Biochemist: The target is a type VI secretion protein from Alcaligenaceae: MKQPVRISFVFLFAALAACTSAPSPQAADALQQVRDEYAASQFGAVARTVATSDALATAPTPMRVEALKLQAFSYCVIGYRQLCEDSFARILQLQPSFELAPNETGHPQWGPAFRSAKAAQVH

The starting nanobody, numbered sequentially along its chain, is: QVQLQESGGGLVQAGGSLRLSCAASGRISSFDNMGWYRQAPGKERELVATIGRNGGTNYADSVRGRFTIARDNAKNTVYLQMNSLNPEDTAVYYCNALRMSSDGITIEYYWGQGTQVTVSS

Computed backbone of the complex, before any changes:
């Protein structure tokens, strides 16, 4: 009895399930607005757009995590440490295995804030 | 990979001015955001000013109206004009650049080595 076909079948089903969460055009537009605001140093606008967008609130998890990360970065950069940590805590609720990228962990403001949020996370 | 080099720091009397420069090894037009941070002895590194790809700026409240950030893509340089300096502006000033990755998941984030600014009373 050859089992490699069954393994391929399971892999294909998992891949199809992962592709069923297509984002709305409104969610894609809102995330692009967040990216543009961050790139323009409009950190207050980043935080406001993420906090008030219904489309982002119901978006697929990868999009929500990116938006919340840019919100956390924005809060930290402008000196709102507790709000920065709260945004990271929300990311960790959605995706407990989330980590900052290696080139992100050394930032003097959001690096320590993420580590504090991670340490407060209960497994 | 990307290297940033600050220059223009030094000793200046209160009320004086300095102009910091940050040169990049790559083209600065490739970054989404560039800026200046500072760190005084015993304090955390803090934002001073940033400038985005579209020319939008952001300033810390403590420097607003006294400092001006500008970018010159032709000279591949970001400047910080610091006027009306006071002793509380004494710090190491770091140039910073970022580029958002195409996958939207990570930010490439780069620091210079820093330049000392000392404001004597």
């Amino acid at each position: 009895m050859k089992q490699p076909v069954r393994i391929s079948f399971v892999f294909l089903f998992a891949a199809l399930a992962a592709c069923t969460s297509a984002p709305s055009p409104q969610a894609a537009d809102a995330l692009q607005q967040v990216r543009d605001e961050y790139a323009a140093s409009q950190f207050g606008a980043v935080a406001r757009t993420v906090a008030t967008s219904d489309a982002l609130a119901t978006a697929p998890t990868p999009m929500r995590v990116e938006a919340l990360k840019l919100q956390a970065f924005s809060y930290c950069v402008i000196g709102y440490r507790q709000l920065c940590e709260d945004s990271f805590a929300r990311i960790l609720q959605l995706q407990p295995s989330f980590e900052l990228a290696p080139n992100e962990t050394g930032h003097p403001q959001w690096g320590p804030a993420f580590r504090s949020a991670k340490a407060a996370q209960v497994h | 990979q990307v290297q940033l080099q600050e220059s223009g720091g030094g000793l200046v009397q209160a009320g004086g001015s300095l102009r910091l420069s940050c040169a990049a090894s790559g083209r600065i037009s490739s970054f989404d955001n560039m800026g200046w941070y500072r760190q005084a002895p015993g304090k955390e590194r803090e934002l001073v000013a940033t400038i985005g790809r579209n020319g939008g700026t952001n300033y810390a409240d403590s420097v607003r109206g006294r400092f001006t950030i500008a970018r010159d893509n032709a000279k591949n340089t970001v400047y910080l004009q610091m006027n009306s300096l006071n002793p509380e502006d004494t710090a190491v000033y770091y140039c910073n650049a970022l580029r958002m990755s195409s996958d939207g998941i990570t930010i490439e984030y780069y620091w210079g080595q820093g330049t000392q600014v000392t404001v004597s009373s």

Structural biologist: All the structures and binding effects here are computed, not measured.

Biochemist: The first trial is N58Y, in the binder's CDR2. What does it do?

Structural biologist: Asn58 rests against the target's Ser41 and Phe43. Predicted affinity increases greatly, and this becomes the reference. Tyr58 lies against Phe43 and Ile78, a hydrophobic patch that probably suits a ring better than a short amide. The binder's Tyr37 also gains a hydrogen bond to target His107.

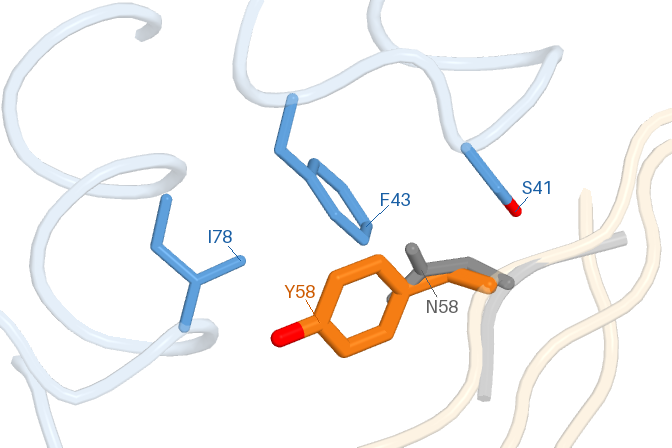
N58Y beside Ser41, Phe43 and Ile78, with the old side chain gray, the new one orange and target residues blue. The close-ups each come from a single predicted structure, whose polar contacts are dashed; the text counts only contacts that most of the models share.

Biochemist: What about N33Q in CDR1 with D103G in CDR3?

Structural biologist: Asn33 hydrogen-bonds to the target's Ser41 and Ala39 backbone, while Asp103 has no stable contact. The pair gives a predicted gain and joins the reference. Gln33 reaches the backbone of target Tyr38, and the Gly103 backbone bonds to target Arg35. Longer reach or a more flexible loop could be responsible.

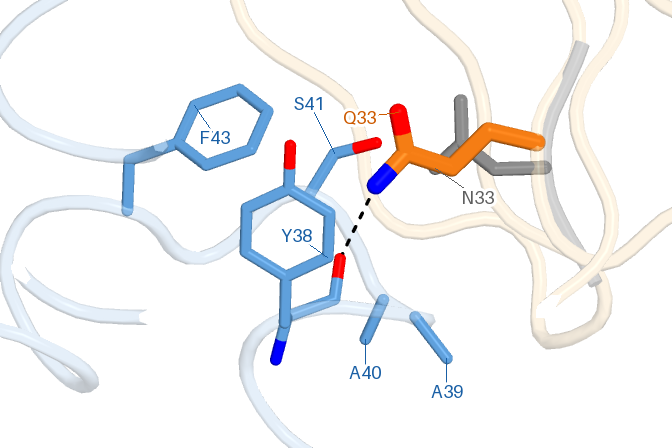
N33Q with target Tyr38, Ala39 and Ser41.

Biochemist: And T50H with Y58V, both in CDR2?

Structural biologist: Thr50 hydrogen-bonds to target Ser41, and Tyr58 covers Phe43 and Ile78. The predicted loss is large. His50 leans on Phe43 without the Ser41 bond, and Val58 touches Ser41 and Phe43 but falls short of Ile78. Either missing interaction could matter.

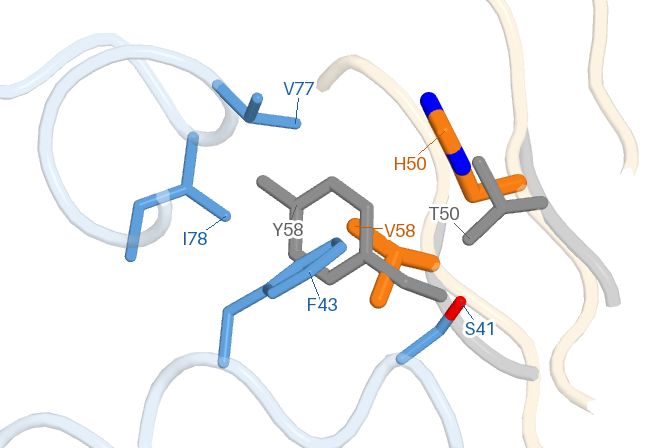
T50H and Y58V near target Ser41, Phe43 and Ile78.

Biochemist: How does Y58M fare alongside I107V in CDR3?

Structural biologist: Tyr58 again starts on that hydrophobic patch. Ile107 sits against the target's Tyr38 and Phe73, with a backbone bond to Glu104. The combination is predicted to be neutral, so the reference stays. Met58 still spans Phe43 and Ile78, suggesting that hydrophobic reach matters more than a ring. Val107 leaves Tyr38 but keeps Phe73 and Glu104, adding Trp110 and a backbone bond to Asn103.

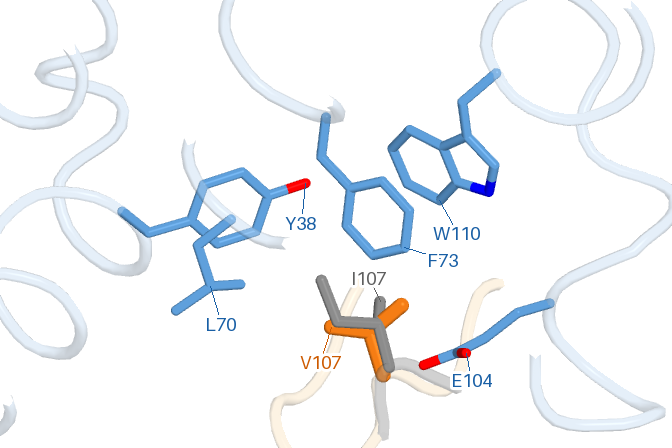
I107V among target Tyr38, Phe73, Glu104 and Trp110.

Biochemist: What happens with Y109F in CDR3?

Structural biologist: Tyr109 nestles among the target's Asn103, Glu104, His107 and Trp110, hydrogen-bonding to the backbone of Gly106 and His107. Predicted affinity is essentially unchanged, and the swap is not kept. Phe109 loses those bonds but retains most of the packing, so the hydroxyl seems dispensable.

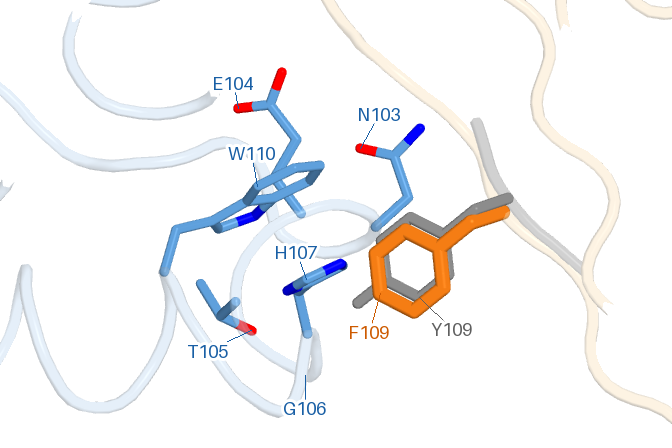
Y109F beside target Glu104, Gly106, His107 and Trp110.

Biochemist: Then D32L in CDR1 with L98I in CDR3?

Structural biologist: Asp32 contacts target Ala39, and Leu98 grazes Tyr38. Together the swaps are expected to reduce affinity. Both new residues keep much the same contacts, but the binder's Met100 comes away from the target's Arg35, Ala39 and Leu70. The cost may be an indirect shift of CDR3, caused by either swap.

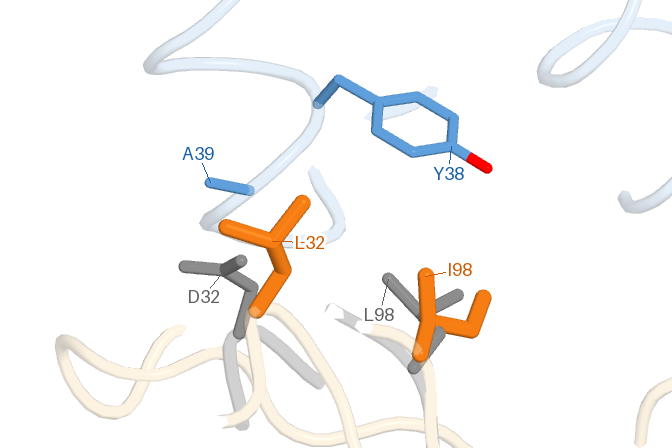
D32L and L98I next to target Tyr38 and Ala39.

Biochemist: What of Q33R with T50F?

Structural biologist: Gln33 bonds to the target's Tyr38 backbone, and Thr50 to Ser41. Predicted affinity decreases sharply. No reliable bound arrangement emerges, so there are no new contacts to read. Bulkier side chains may crowd these polar sites, though I can't separate the two effects.

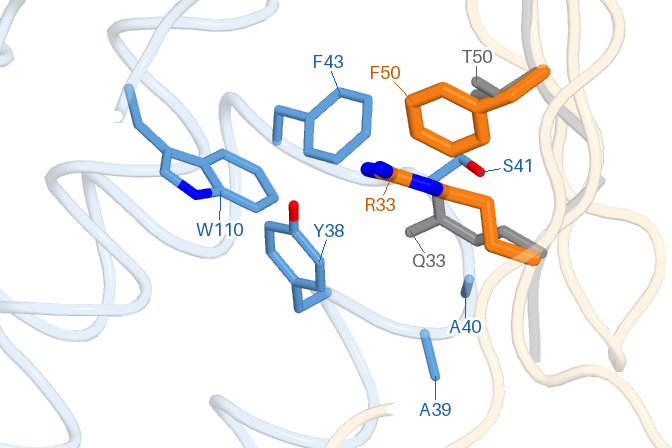
Q33R and T50F laid onto the earlier design's pose, near target Tyr38, Ser41 and Phe43.

Biochemist: And G56R in CDR2 with T106A in CDR3?

Structural biologist: Gly56 only skims the target's Ala40, Ser41 and Gln42, while Thr106 rests on Ala101 and Glu104. This pair is predicted to be deleterious. Arg56 settles against Gln42, but Ala106 hardly reaches the threonine's partners, and binder Met100 loses target Ala39. Thinner CDR3 packing is a plausible cause, though the arginine may contribute.

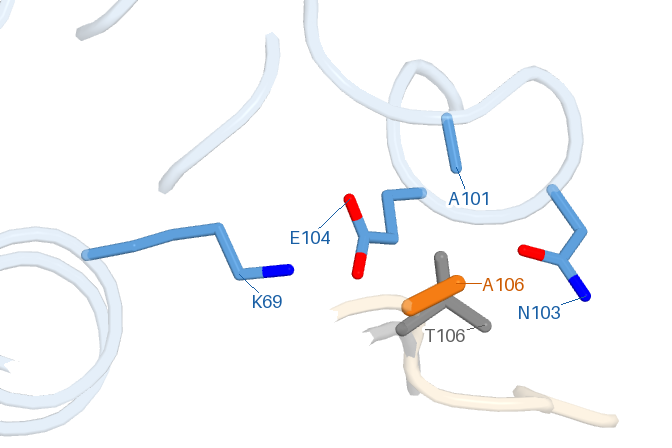
T106A near target Lys69, Ala101 and Glu104.

Biochemist: What comes of G103D with G104R in CDR3?

Structural biologist: The Gly103 backbone bonds to target Arg35, and Gly104 brushes Arg35 and Glu66. There is no appreciable predicted change, and both glycines stay. Neither new residue holds a lasting contact, so the Arg35 bond looks expendable. That hints that Gln33 drove the second trial's gain, without isolating it.

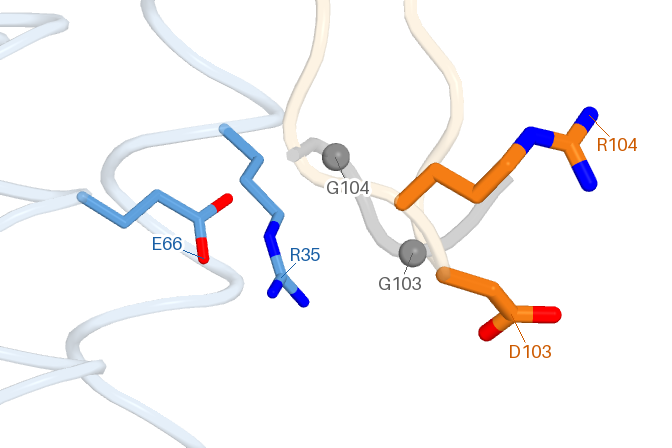
G103D and G104R near target Arg35 and Glu66.

Biochemist: How about G52A with G56S in CDR2?

Structural biologist: Both glycines make only glancing contact, within the target's Ala39 to Gln42 stretch. The pair is expected to enhance affinity and becomes the new reference. Ala52 fits against Ala40, while Ser56 remains at the margin, and binder Leu98 closes onto target Tyr38. The methyl may fill a small gap, or replacing glycines may steady the loop.

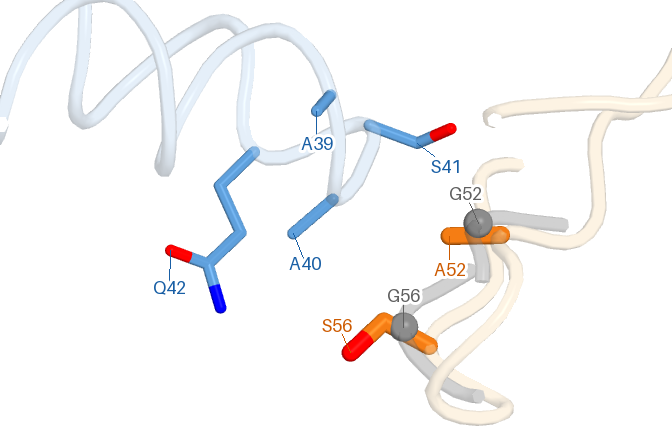
G52A and G56S along target Ala39, Ala40, Ser41 and Gln42.

Biochemist: What does Y58W do?

Structural biologist: Tyr58 still occupies the target's Phe43 and Ile78 patch. The swap is predicted to be neutral, and tyrosine stays. Trp58 covers the same residues, while the binder's Leu47 and Thr50 also meet Phe43. Once the patch is covered, extra bulk apparently adds little.

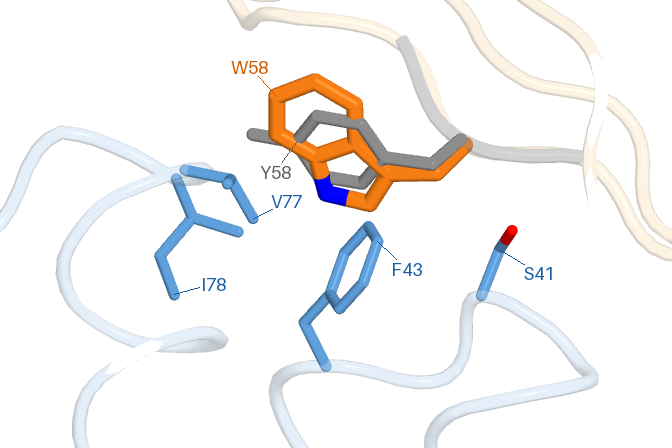
Y58W against target Phe43 and Ile78.

Biochemist: And Q33P with Y109R?

Structural biologist: Gln33 holds the target's Tyr38 backbone. In this reference, Tyr109 bonds to the backbone of target Asn103, Glu104 and His107, and lies against them and Trp110. The result is a large predicted loss, with no credible pose. Proline cannot donate glutamine's hydrogen bond, and arginine brings charge into a snug site; either might be enough.

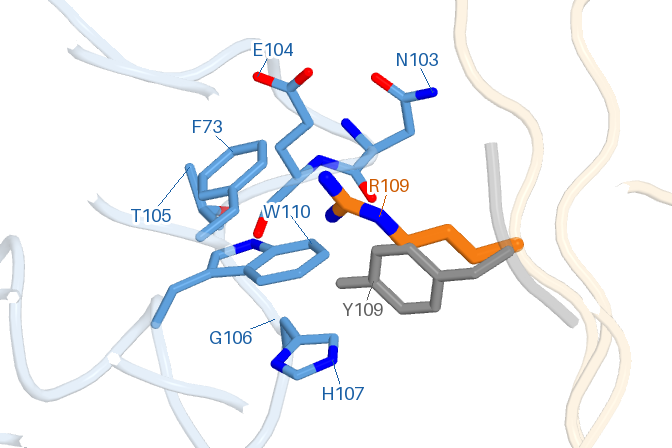
Y109R laid onto the earlier design's pose, near target Asn103, Glu104, His107 and Trp110.

Biochemist: What about Y109N?

Structural biologist: Tyr109 starts with the same packing and backbone bonds. Predicted affinity holds about level, and the reference stands. Asn109 only brushes the target's Asn103, His107 and Trp110, so even the ring seems optional. The binder's Glu108 picks up Asn103 and its Gly103 bonds to Arg35, but other contacts fade, and the net result is not clearly explained.

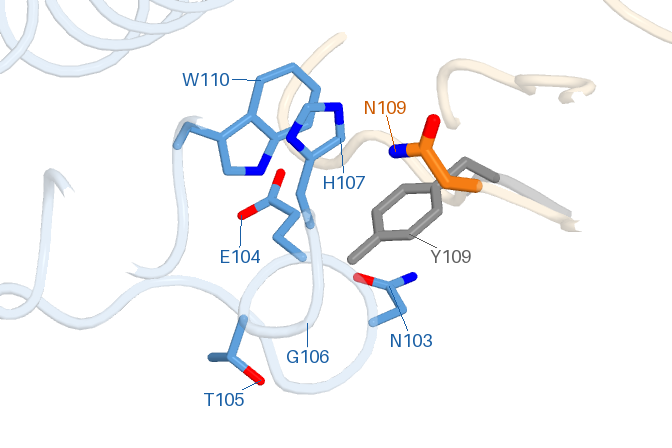
Y109N beside target Asn103, His107 and Trp110.

Biochemist: And I105A with Y109F, both in CDR3?

Structural biologist: Ile105 bonds through its backbone to target Lys69, and Tyr109 sits between Asn103 and Trp110 as before. The pair is predicted to be neutral and is not carried forward. Ala105 keeps the Lys69 bond, which needs no particular side chain, and Phe109 preserves the ring's packing.

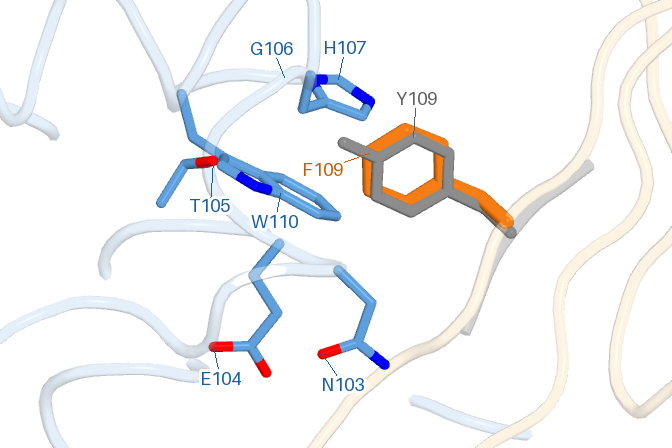
Y109F among target Asn103, Glu104, Gly106, His107 and Trp110.

Biochemist: What happens with Y109K?

Structural biologist: It replaces that same tyrosine, with its contacts to the target's Asn103, Glu104, His107 and Trp110. Predicted affinity decreases steeply, and no convincing complex forms. Since phenylalanine and asparagine are tolerated, I infer that a long, positively charged side chain suits this site poorly, despite nearby Glu104. That also fits the arginine variant.

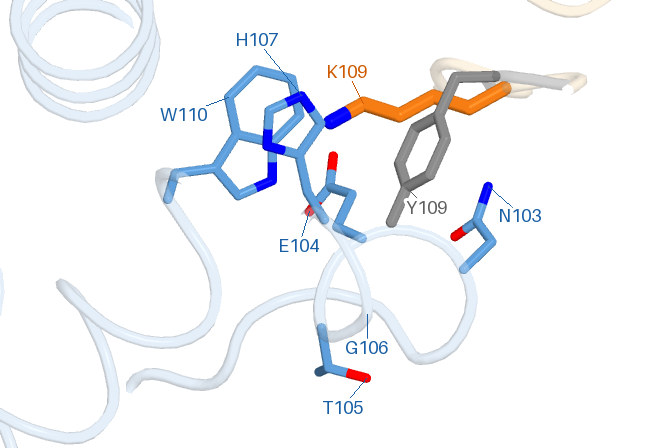
Y109K laid onto the earlier design's pose, near target Asn103, Glu104, His107 and Trp110.

Biochemist: Which design is best overall?

Structural biologist: The reference from the tenth trial, carrying N33Q, G52A, G56S, N58Y and D103G. It has a confidently modelled interface and a large predicted gain over the start. Its sequence is: QVQLQESGGGLVQAGGSLRLSCAASGRISSFDQMGWYRQAPGKERELVATIARNGSTYYADSVRGRFTIARDNAKNTVYLQMNSLNPEDTAVYYCNALRMSSGGITIEYYWGQGTQVTVSS

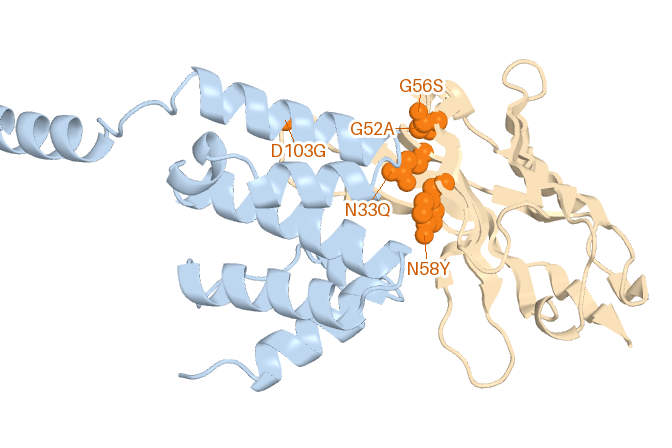
The whole final complex, with the target pale blue, the binder pale orange and side chains that differ from the start as orange spheres.

Biochemist: So what does this target want from a binder?

Structural biologist: Most clearly, the predictions favor a large hydrophobic side chain at binder position 58, spanning the target's Phe43 and Ile78. Tyrosine or tryptophan serves, and methionine appears to as well. Along the target's Tyr38 to Gln42 stretch, they favor hydrogen bonds from Gln33 and Thr50 and small residues at 52 and 56, though that evidence comes from paired swaps.

In CDR3, the favored design keeps Met100 against the target's Arg35, Tyr38, Ala39 and Leu70, Thr106 on Ala101 and Glu104, and a branched hydrophobic residue at 107 on Phe73. Binder positions 103 to 105 look permissive, and 109 accepts the uncharged residues tried. The framework contributes too, with Tyr37 on target His107, Leu47 on Val77 and Glu44 forming a salt bridge with Arg81.

The predictions argue most directly against lysine at 109. With less certainty, they also disfavor arginine there, arginine or proline at 33, bulky rings at 50, a short side chain at 58, and swaps that pull Met100 off the target.